The target is a DUF6285 domain-containing protein from Pseudomonadota.

Target sequence: MLGEPTAKQLVEATAGFLEKVAIPQLEGHAAFHARVAANVLAIVARELELGPAAADAEAERLAQLLGGDGPLDAQRRDLCARLTKGEMTLETPGLADHLLATAIDRVRIEQPNYGSFKRL

Starting binder sequence: MKELVKELRELVNKNASKEEIKNKLDEIVEQYRKEHGLEGEKFVELSKKYAKDDVLANSFIRKAKENPDDFDLFVYLFINIVLSLASMVLSSQ

Predicted structure:
């Protein structure tokens, strides 16, 4: 396939270099900024790995909640509109669960070590 | 933030009233807004409304009691849900 290595592979290789080679040889300000960079790359790698499935699951939940289908962005806008108009509230069955599932997926990508997330 | 979360944990552990727990949750969301520079009169108003919502509070209390080792995670998830709701309502006018 054209495009080898993949974007995920390139990001992981770069983060690995920072974590395993560069950071151990750095101190002070440079080590701090290199660690921030490695963390950012790890977030991007997890987005590339986990993001598509999270988006598909979000779209599936929204389709059931809103009674339709369509592109994820359109469904998100529909949800926002219904919330603003009062056509949906937190009393609506399934809305709070949907919001929780979406928040969990965000944490998995952005901060997977928060609490005991690895056990979920 | 750590002191507020510790206080919330104590309230949940001693089965404090839902109103006491909701008030502490509102304080935690407020502190998070301040620490992250999240401003705007309507955004603050909406996020305070959702921070005291009964459905979210009941869900939080249940999850926190069922998963005591994950308490901090559920506080973080609560904050994210509240702020996301405020953002969604505000963005749609």
């Amino acid at each position: 396939m054209l495009g080898e290595p993949t974007a995920k592979q390139l990001v992981e290789a770069t983060a690995g270099f920072l974590e395993k080679v560069a950071i151990p040889q750095l101190e002070g300000h440079a080590a701090f900024h290199a660690r921030v960079a490695a963390n950012v790359l790890a977030i991007v790698a997890r987005e590339l790995e986990l993001g598509p499935a999270a988006a598909d699951a979000e779209a599936e939940r929204l389709a059931q909640l809103l009674g339709g289908d369509g592109p994820l962005d359109a469904q998100r806008r529909d949800l926002c509109a219904r919330l603003t108009k009062g056509e949906m509230t937190l009393e609506t069955p399934g809305l709070a669960d949907h919001l929780l599932a979406t928040a969990i997926d965000r944490v998995r990508i952005e901060q997977p070590n928060y609490g005991s997330f690895k056990r979920l | 933030m750590k002191e507020l979360v510790k206080e919330l944990r104590e309230l949940v552990n001693k089965n404090a009233s839902k109103e006491e727990i909701k008030n502490k949750l509102d304080e935690i969301v407020e502190q998070y807004r301040k620490e992250h520079g999240l401003e705007g009169e309507k955004f603050v108003e909406l996020s305070k409304k959702y921070a005291k919502d009964d459905v979210l509070a009941n869900s939080f209390i249940r999850k926190a009691k069922e998963n005591p080792d994950d308490f901090d995670l559920f506080v973080y998830l609560f904050i994210n849900i509240v702020l996301s709701l405020a953002s969604m309502v505000l963005s749609s006018q």

All structures and binding effects described here were predicted by computation, and none was measured in a laboratory.

Trial 1 made the binder mutation V55->L, which ranked far lower than the starting design. V55, in helix 4, had rested against target loop residues L90 and E91, and with leucine the complex could not be modelled reliably. The longer side chain may not have fitted beside that loop.

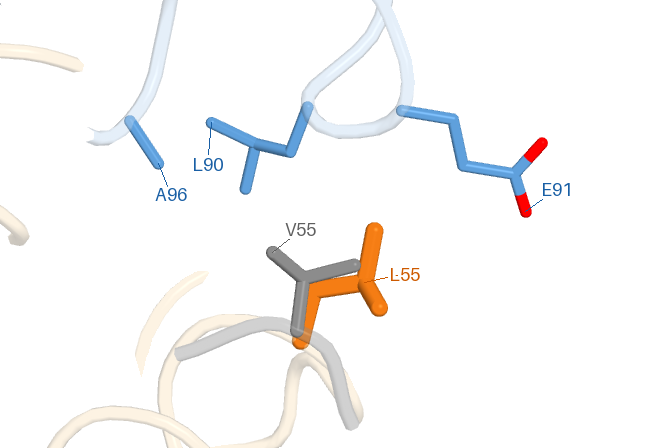
V55->L near target L90, E91 and A96, with the old side chain gray, the new one orange and target residues blue. Here and below, any dashes link polar atoms that lie close in one sampled model; the text counts only contacts that most of the models share.

Trial 2 tested L73->W, and predicted affinity decreased sharply. In helix 5, L73 had sat among target Y114, F117 and L120. Tryptophan is also hydrophobic, but its rigid double ring was perhaps too bulky here, and no dependable binding arrangement emerged.

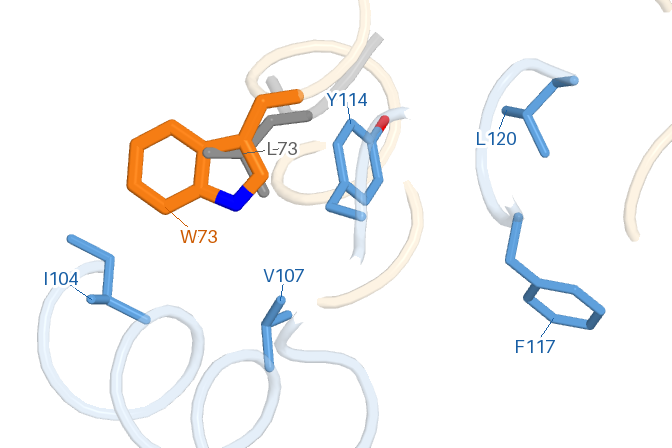
L73->W with target V107, Y114, F117 and L120.

In trial 3, M88->L + V89->T scored far below the running best, still the starting design. Further along helix 5, M88 had contacted target C80 and L83, while V89 made a backbone hydrogen bond with target T84. The variant's placement was uncertain. Either the branched leucine or the more polar threonine could have been responsible.

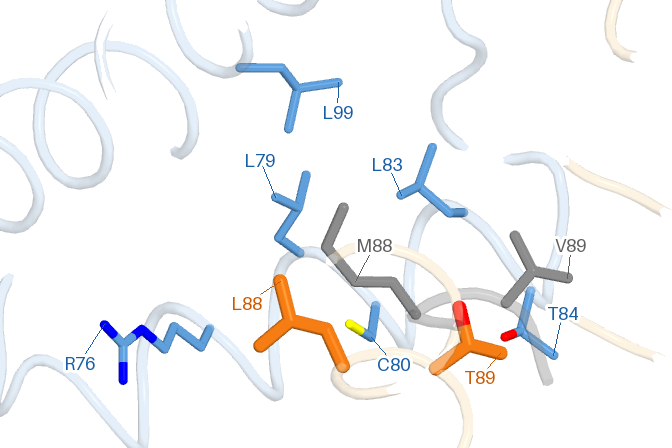
M88->L + V89->T with target C80, L83 and T84.

Trial 4, A51->S + D53->N, was predicted to be deleterious. Position 51 in helix 3 had no persistent target contact with either side chain, and loop position 53 stayed against target L90 after losing its charge. Elsewhere, binder S92 lost its hydrogen bond to the target C80 backbone. The contacts did not show which mutation mattered.

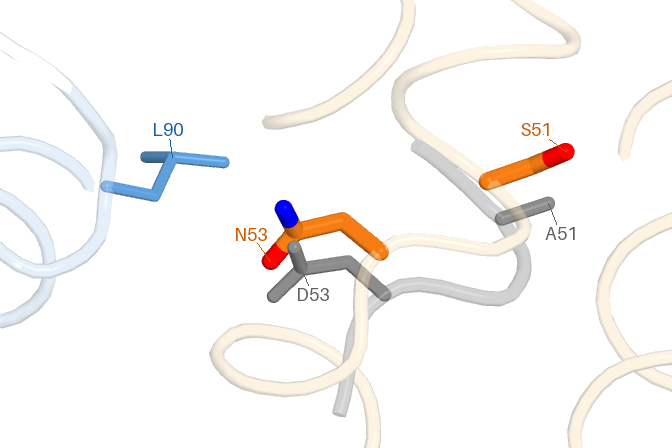
A51->S + D53->N with target L90.

With N80->F, trial 5 was expected to be a much weaker binder. N80, in helix 5, had only grazed target A103 and R106, and the variant found no reliable position on the target. That light contact may have left too little room for an aromatic ring.

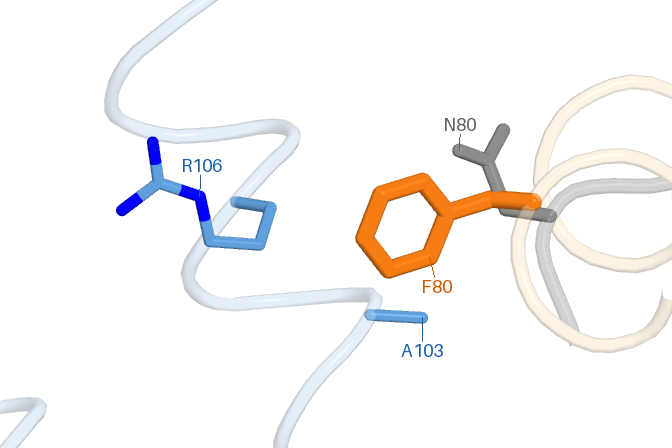
N80->F with target A103 and R106.

Trial 6 combined D72->E + S91->A and was predicted to be neutral. These helix 5 residues had brushed target Y114 and C80, respectively, and neither replacement kept a lasting contact, although binder K63 gained one with target L100. Both positions seemed peripheral enough to tolerate conservative changes, and the starting design remained the running best.

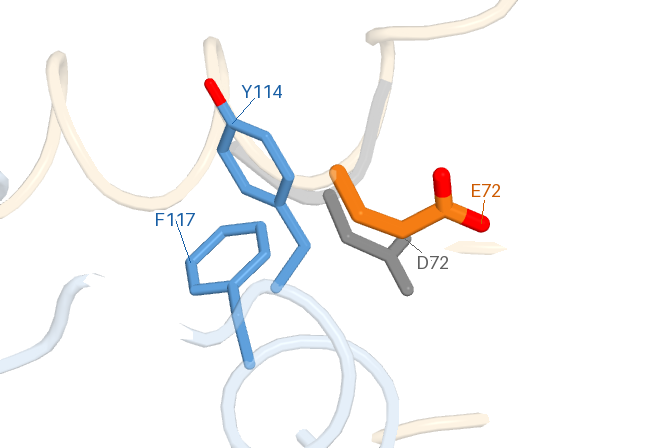
D72->E with target Y114 and F117.

For Y50->I + N80->E in trial 7, predicted affinity decreased greatly. Y50, in helix 3, had leaned on target L90, and N80 lay at the edge of target A103 and R106. Glutamate could in principle pair with that arginine, but no credible complex was obtained. The effect of losing the ring could not be separated from that of adding a charge.

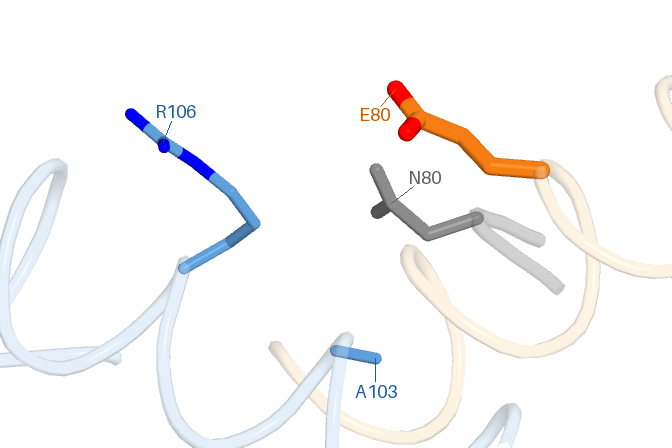
N80->E with target A103 and R106.

Trial 8 changed Y50->K alone and ranked much lower, with no trustworthy model of the complex. A flexible, charged lysine offers the greasy target L90 a poorer partner than tyrosine's flat face. Together with the isoleucine variant, this was consistent with a preference for the ring.

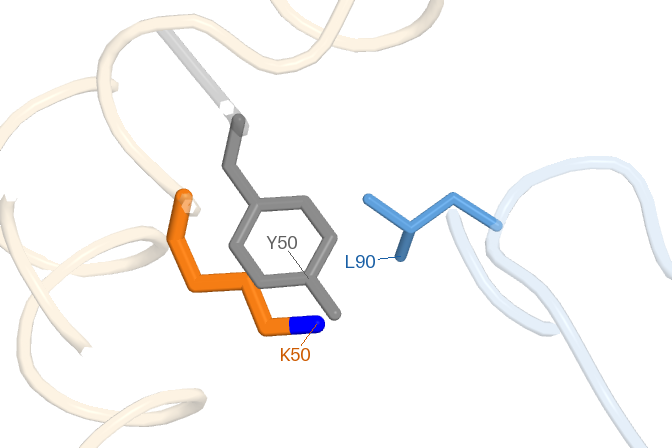
Y50->K with target L90.

M88->A, in trial 9, scored below the running best. Methionine had reached target C80 and L83, whereas alanine only skimmed C80, and the hydrogen bond from binder S92 to the C80 backbone disappeared. Shortening the side chain probably left a hydrophobic space unfilled.

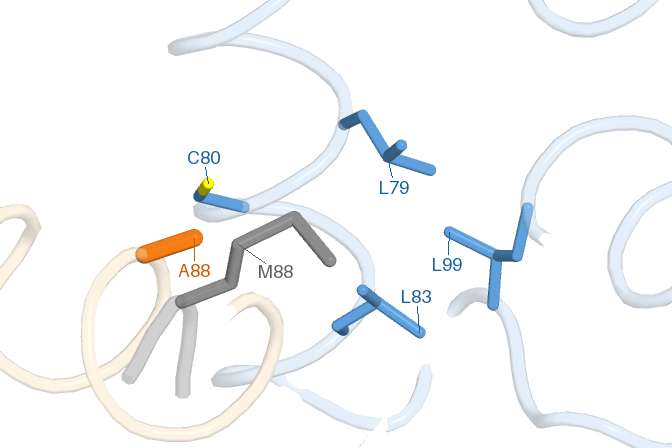
M88->A with target L79, C80, L83 and L99.

Trial 10 introduced L73->K + L77->K, a pair predicted to be strongly deleterious. L73 had met target Y114, F117 and L120, and L77, a turn further along helix 5, had covered target L100, A103 and I104. The binder no longer docked convincingly. Burying charges against these largely nonpolar surfaces was probably costly, though neither lysine was tested alone.

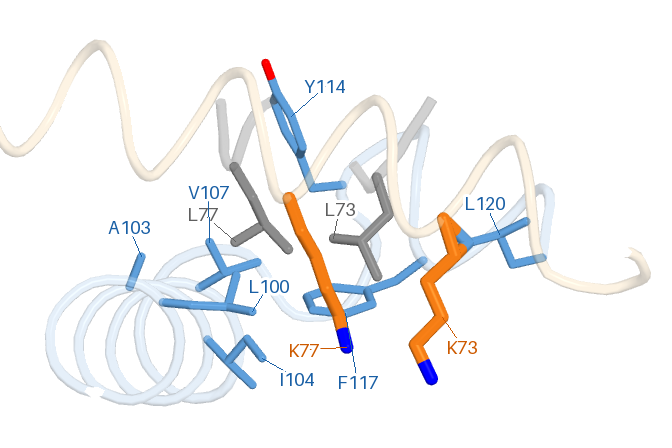
L73->K + L77->K with target L100, A103, I104, Y114, F117 and L120.

In trial 11, L77->D + L85->I ranked far lower. L77 had faced the hydrophobic target helix around A103, while L85, also in helix 5, bridged target L90 and L99. No reliable complex remained. Aspartate would suit that helix poorly, much as lysine would, but isoleucine's different branching may also have contributed.

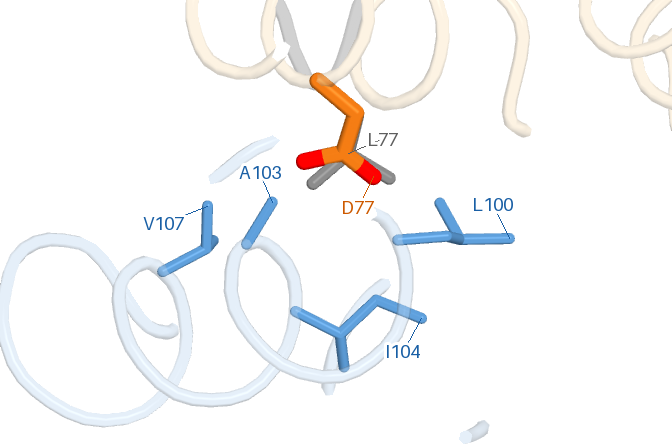
L77->D with target L100, A103, I104 and V107, the variant laid onto the earlier design's pose.

Trial 12 paired D72->E + S92->N, and predicted affinity increased. Position 72 still only grazed target Y114. Near the end of helix 5, asparagine gave up serine's hydrogen bond to the target C80 backbone but lay against both C80 and T84. Binder D70 lost its salt bridge with target R119. Since D72->E had appeared in a neutral pair, asparagine's wider reach was a plausible explanation, though it was not isolated. Both mutations were carried forward in the new running best.

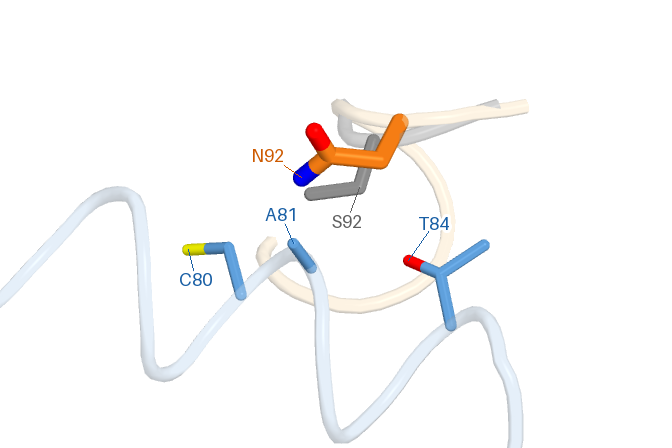
S92->N with target C80, A81 and T84.

Y76->F + N92->K, in trial 13, scored well below this design, by a large margin. At position 76 in helix 5, the ring stayed against target V107 without its hydroxyl. Lysine at 92 lost target C80 and kept only a glancing contact with T84. That loss was the visible change, but the missing hydroxyl could also have counted.

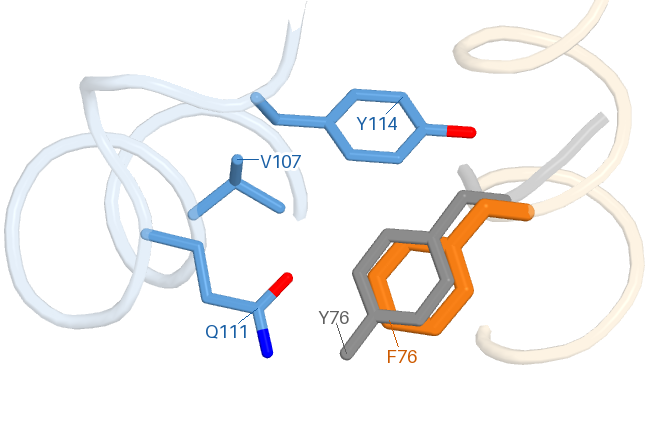
Y76->F with target V107, Q111 and Y114.

Trial 14 made D69->F + D70->L and was expected to be a far weaker binder, with no dependable placement on the target. Neither aspartate, in the loop before helix 5, had a persistent target contact in the running best, so lost contacts did not explain the result. Two hydrophobic side chains may have disturbed a loop suited to polar ones.

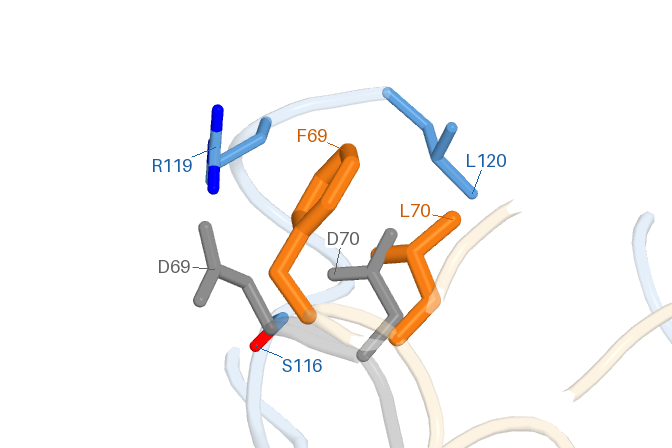
D69->F + D70->L with target S116, R119 and L120.

The single mutation D70->P in trial 15 was predicted to be highly deleterious. Again there was no stable contact to lose, yet the complex became uncertain. Proline restricts the backbone and, like leucine, lacks aspartate's charge and hydrogen-bonding side chain, so D70 may have helped shape the loop.

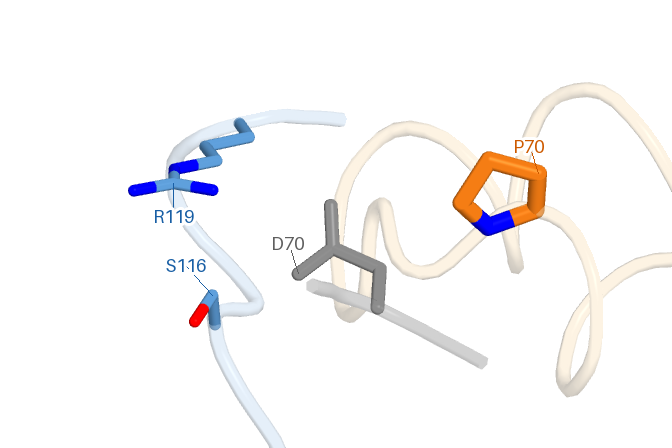
D70->P with target S116 and R119, the variant laid onto the earlier design's pose.

With L85->Y + Q93->I in trial 16, predicted affinity was essentially unchanged. Tyrosine kept leucine's contacts with target L83, L90 and L99 and added a hydrogen bond to the L90 backbone. At the binder's C-terminus, isoleucine settled against target T84, which glutamine had only brushed. Binder S91 gained target C80, but binder Y50, V89 and N92 lost target L90, L83 and C80, respectively. Gains and losses may have cancelled, and neither mutation was kept.

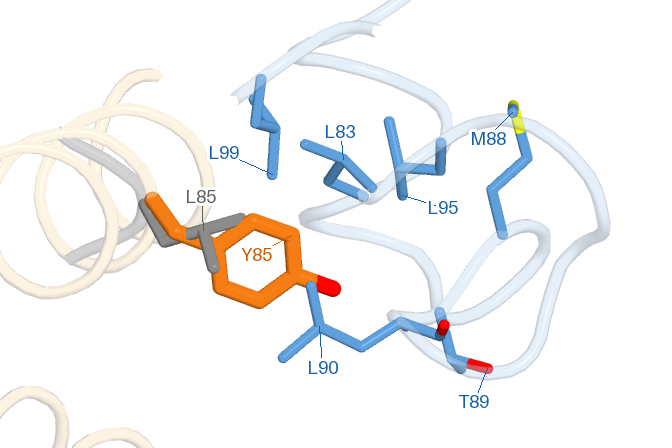
L85->Y with target L83, L90 and L99.

Trial 17, Q93->F, ranked lower than the running best. The terminal residue traded its faint contact with target T84 for one with target R77, while binder N92 lost target C80. An aromatic ring can sit well against arginine, but here it may have drawn the helix end out of position.

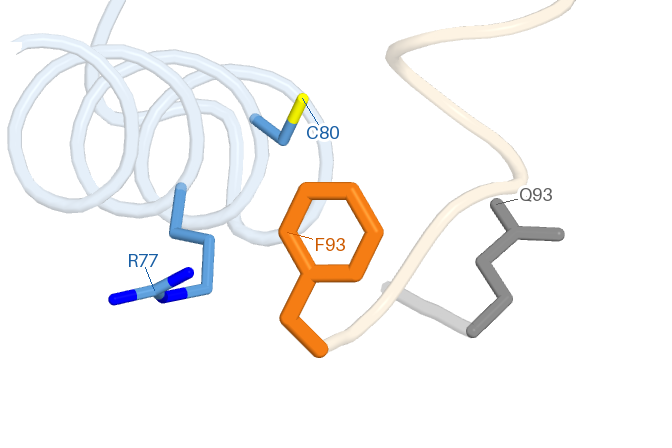
Q93->F with target R77 and C80, the old binder laid onto the new pose.

In trial 18, S59->M was predicted to be beneficial. Serine in helix 4 had made no lasting target contact, whereas methionine reached target A96 and L100. Its long, flexible side chain probably extended the hydrophobic interface enough to outweigh the contact that binder L73 lost with target Y114. The mutation was kept.

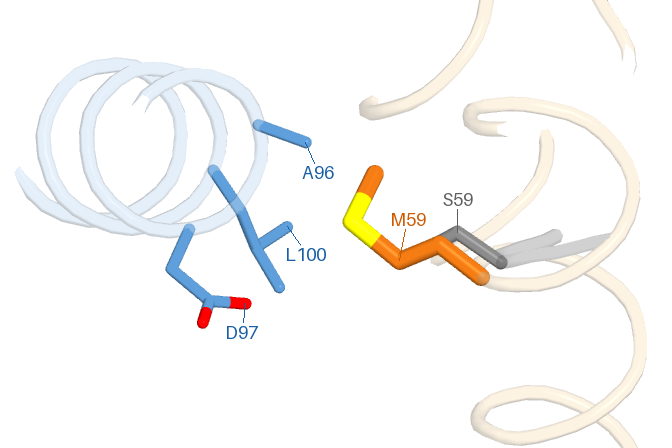
S59->M with target A96, D97 and L100.

The best design overall carried S59->M + D72->E + S92->N. It ranked far higher than the starting design, and its interface was predicted with confidence.

Final binder sequence: MKELVKELRELVNKNASKEEIKNKLDEIVEQYRKEHGLEGEKFVELSKKYAKDDVLANMFIRKAKENPDDFELFVYLFINIVLSLASMVLSNQ

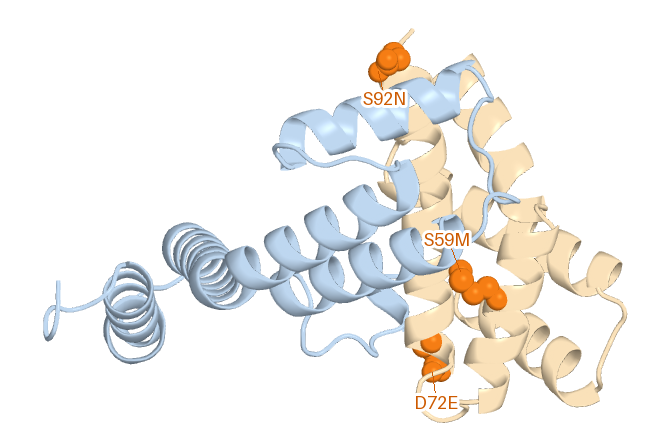
The final complex, with the target pale blue, the binder pale orange and the side chains that differ from the start as orange spheres.

The predictions favored a mostly hydrophobic binder face with closely fitted side chains. Binder Y50, D53, V55 and L56 surrounded target L90, with tyrosine preferred to lysine at 50 and valine to leucine at 55. Along helix 5, Y76 met target V107, Y114 and L120, while L77, I81 and L85 supplied aliphatic cover for the surface around target L99, L100 and A103. Binder S84 added a hydrogen bond to target R106. Long nonpolar side chains were favored at 88, against target C80 and L83, and at 59, against target A96 and L100. At the edges, the best design had glutamate at 72 and a compact, polar asparagine at 92 beside target T84.

The predictions disfavored bulky rings at binder positions 73, 80 and 93, alanine at 88 and proline at 70. Less certainly, because the mutations came in pairs, they disfavored charges at 73, 77 and 92 and hydrophobic residues at 69 and 70. Added bulk was most clearly rewarded where a flexible side chain could reach a nonpolar patch of the target, as methionine did at 59.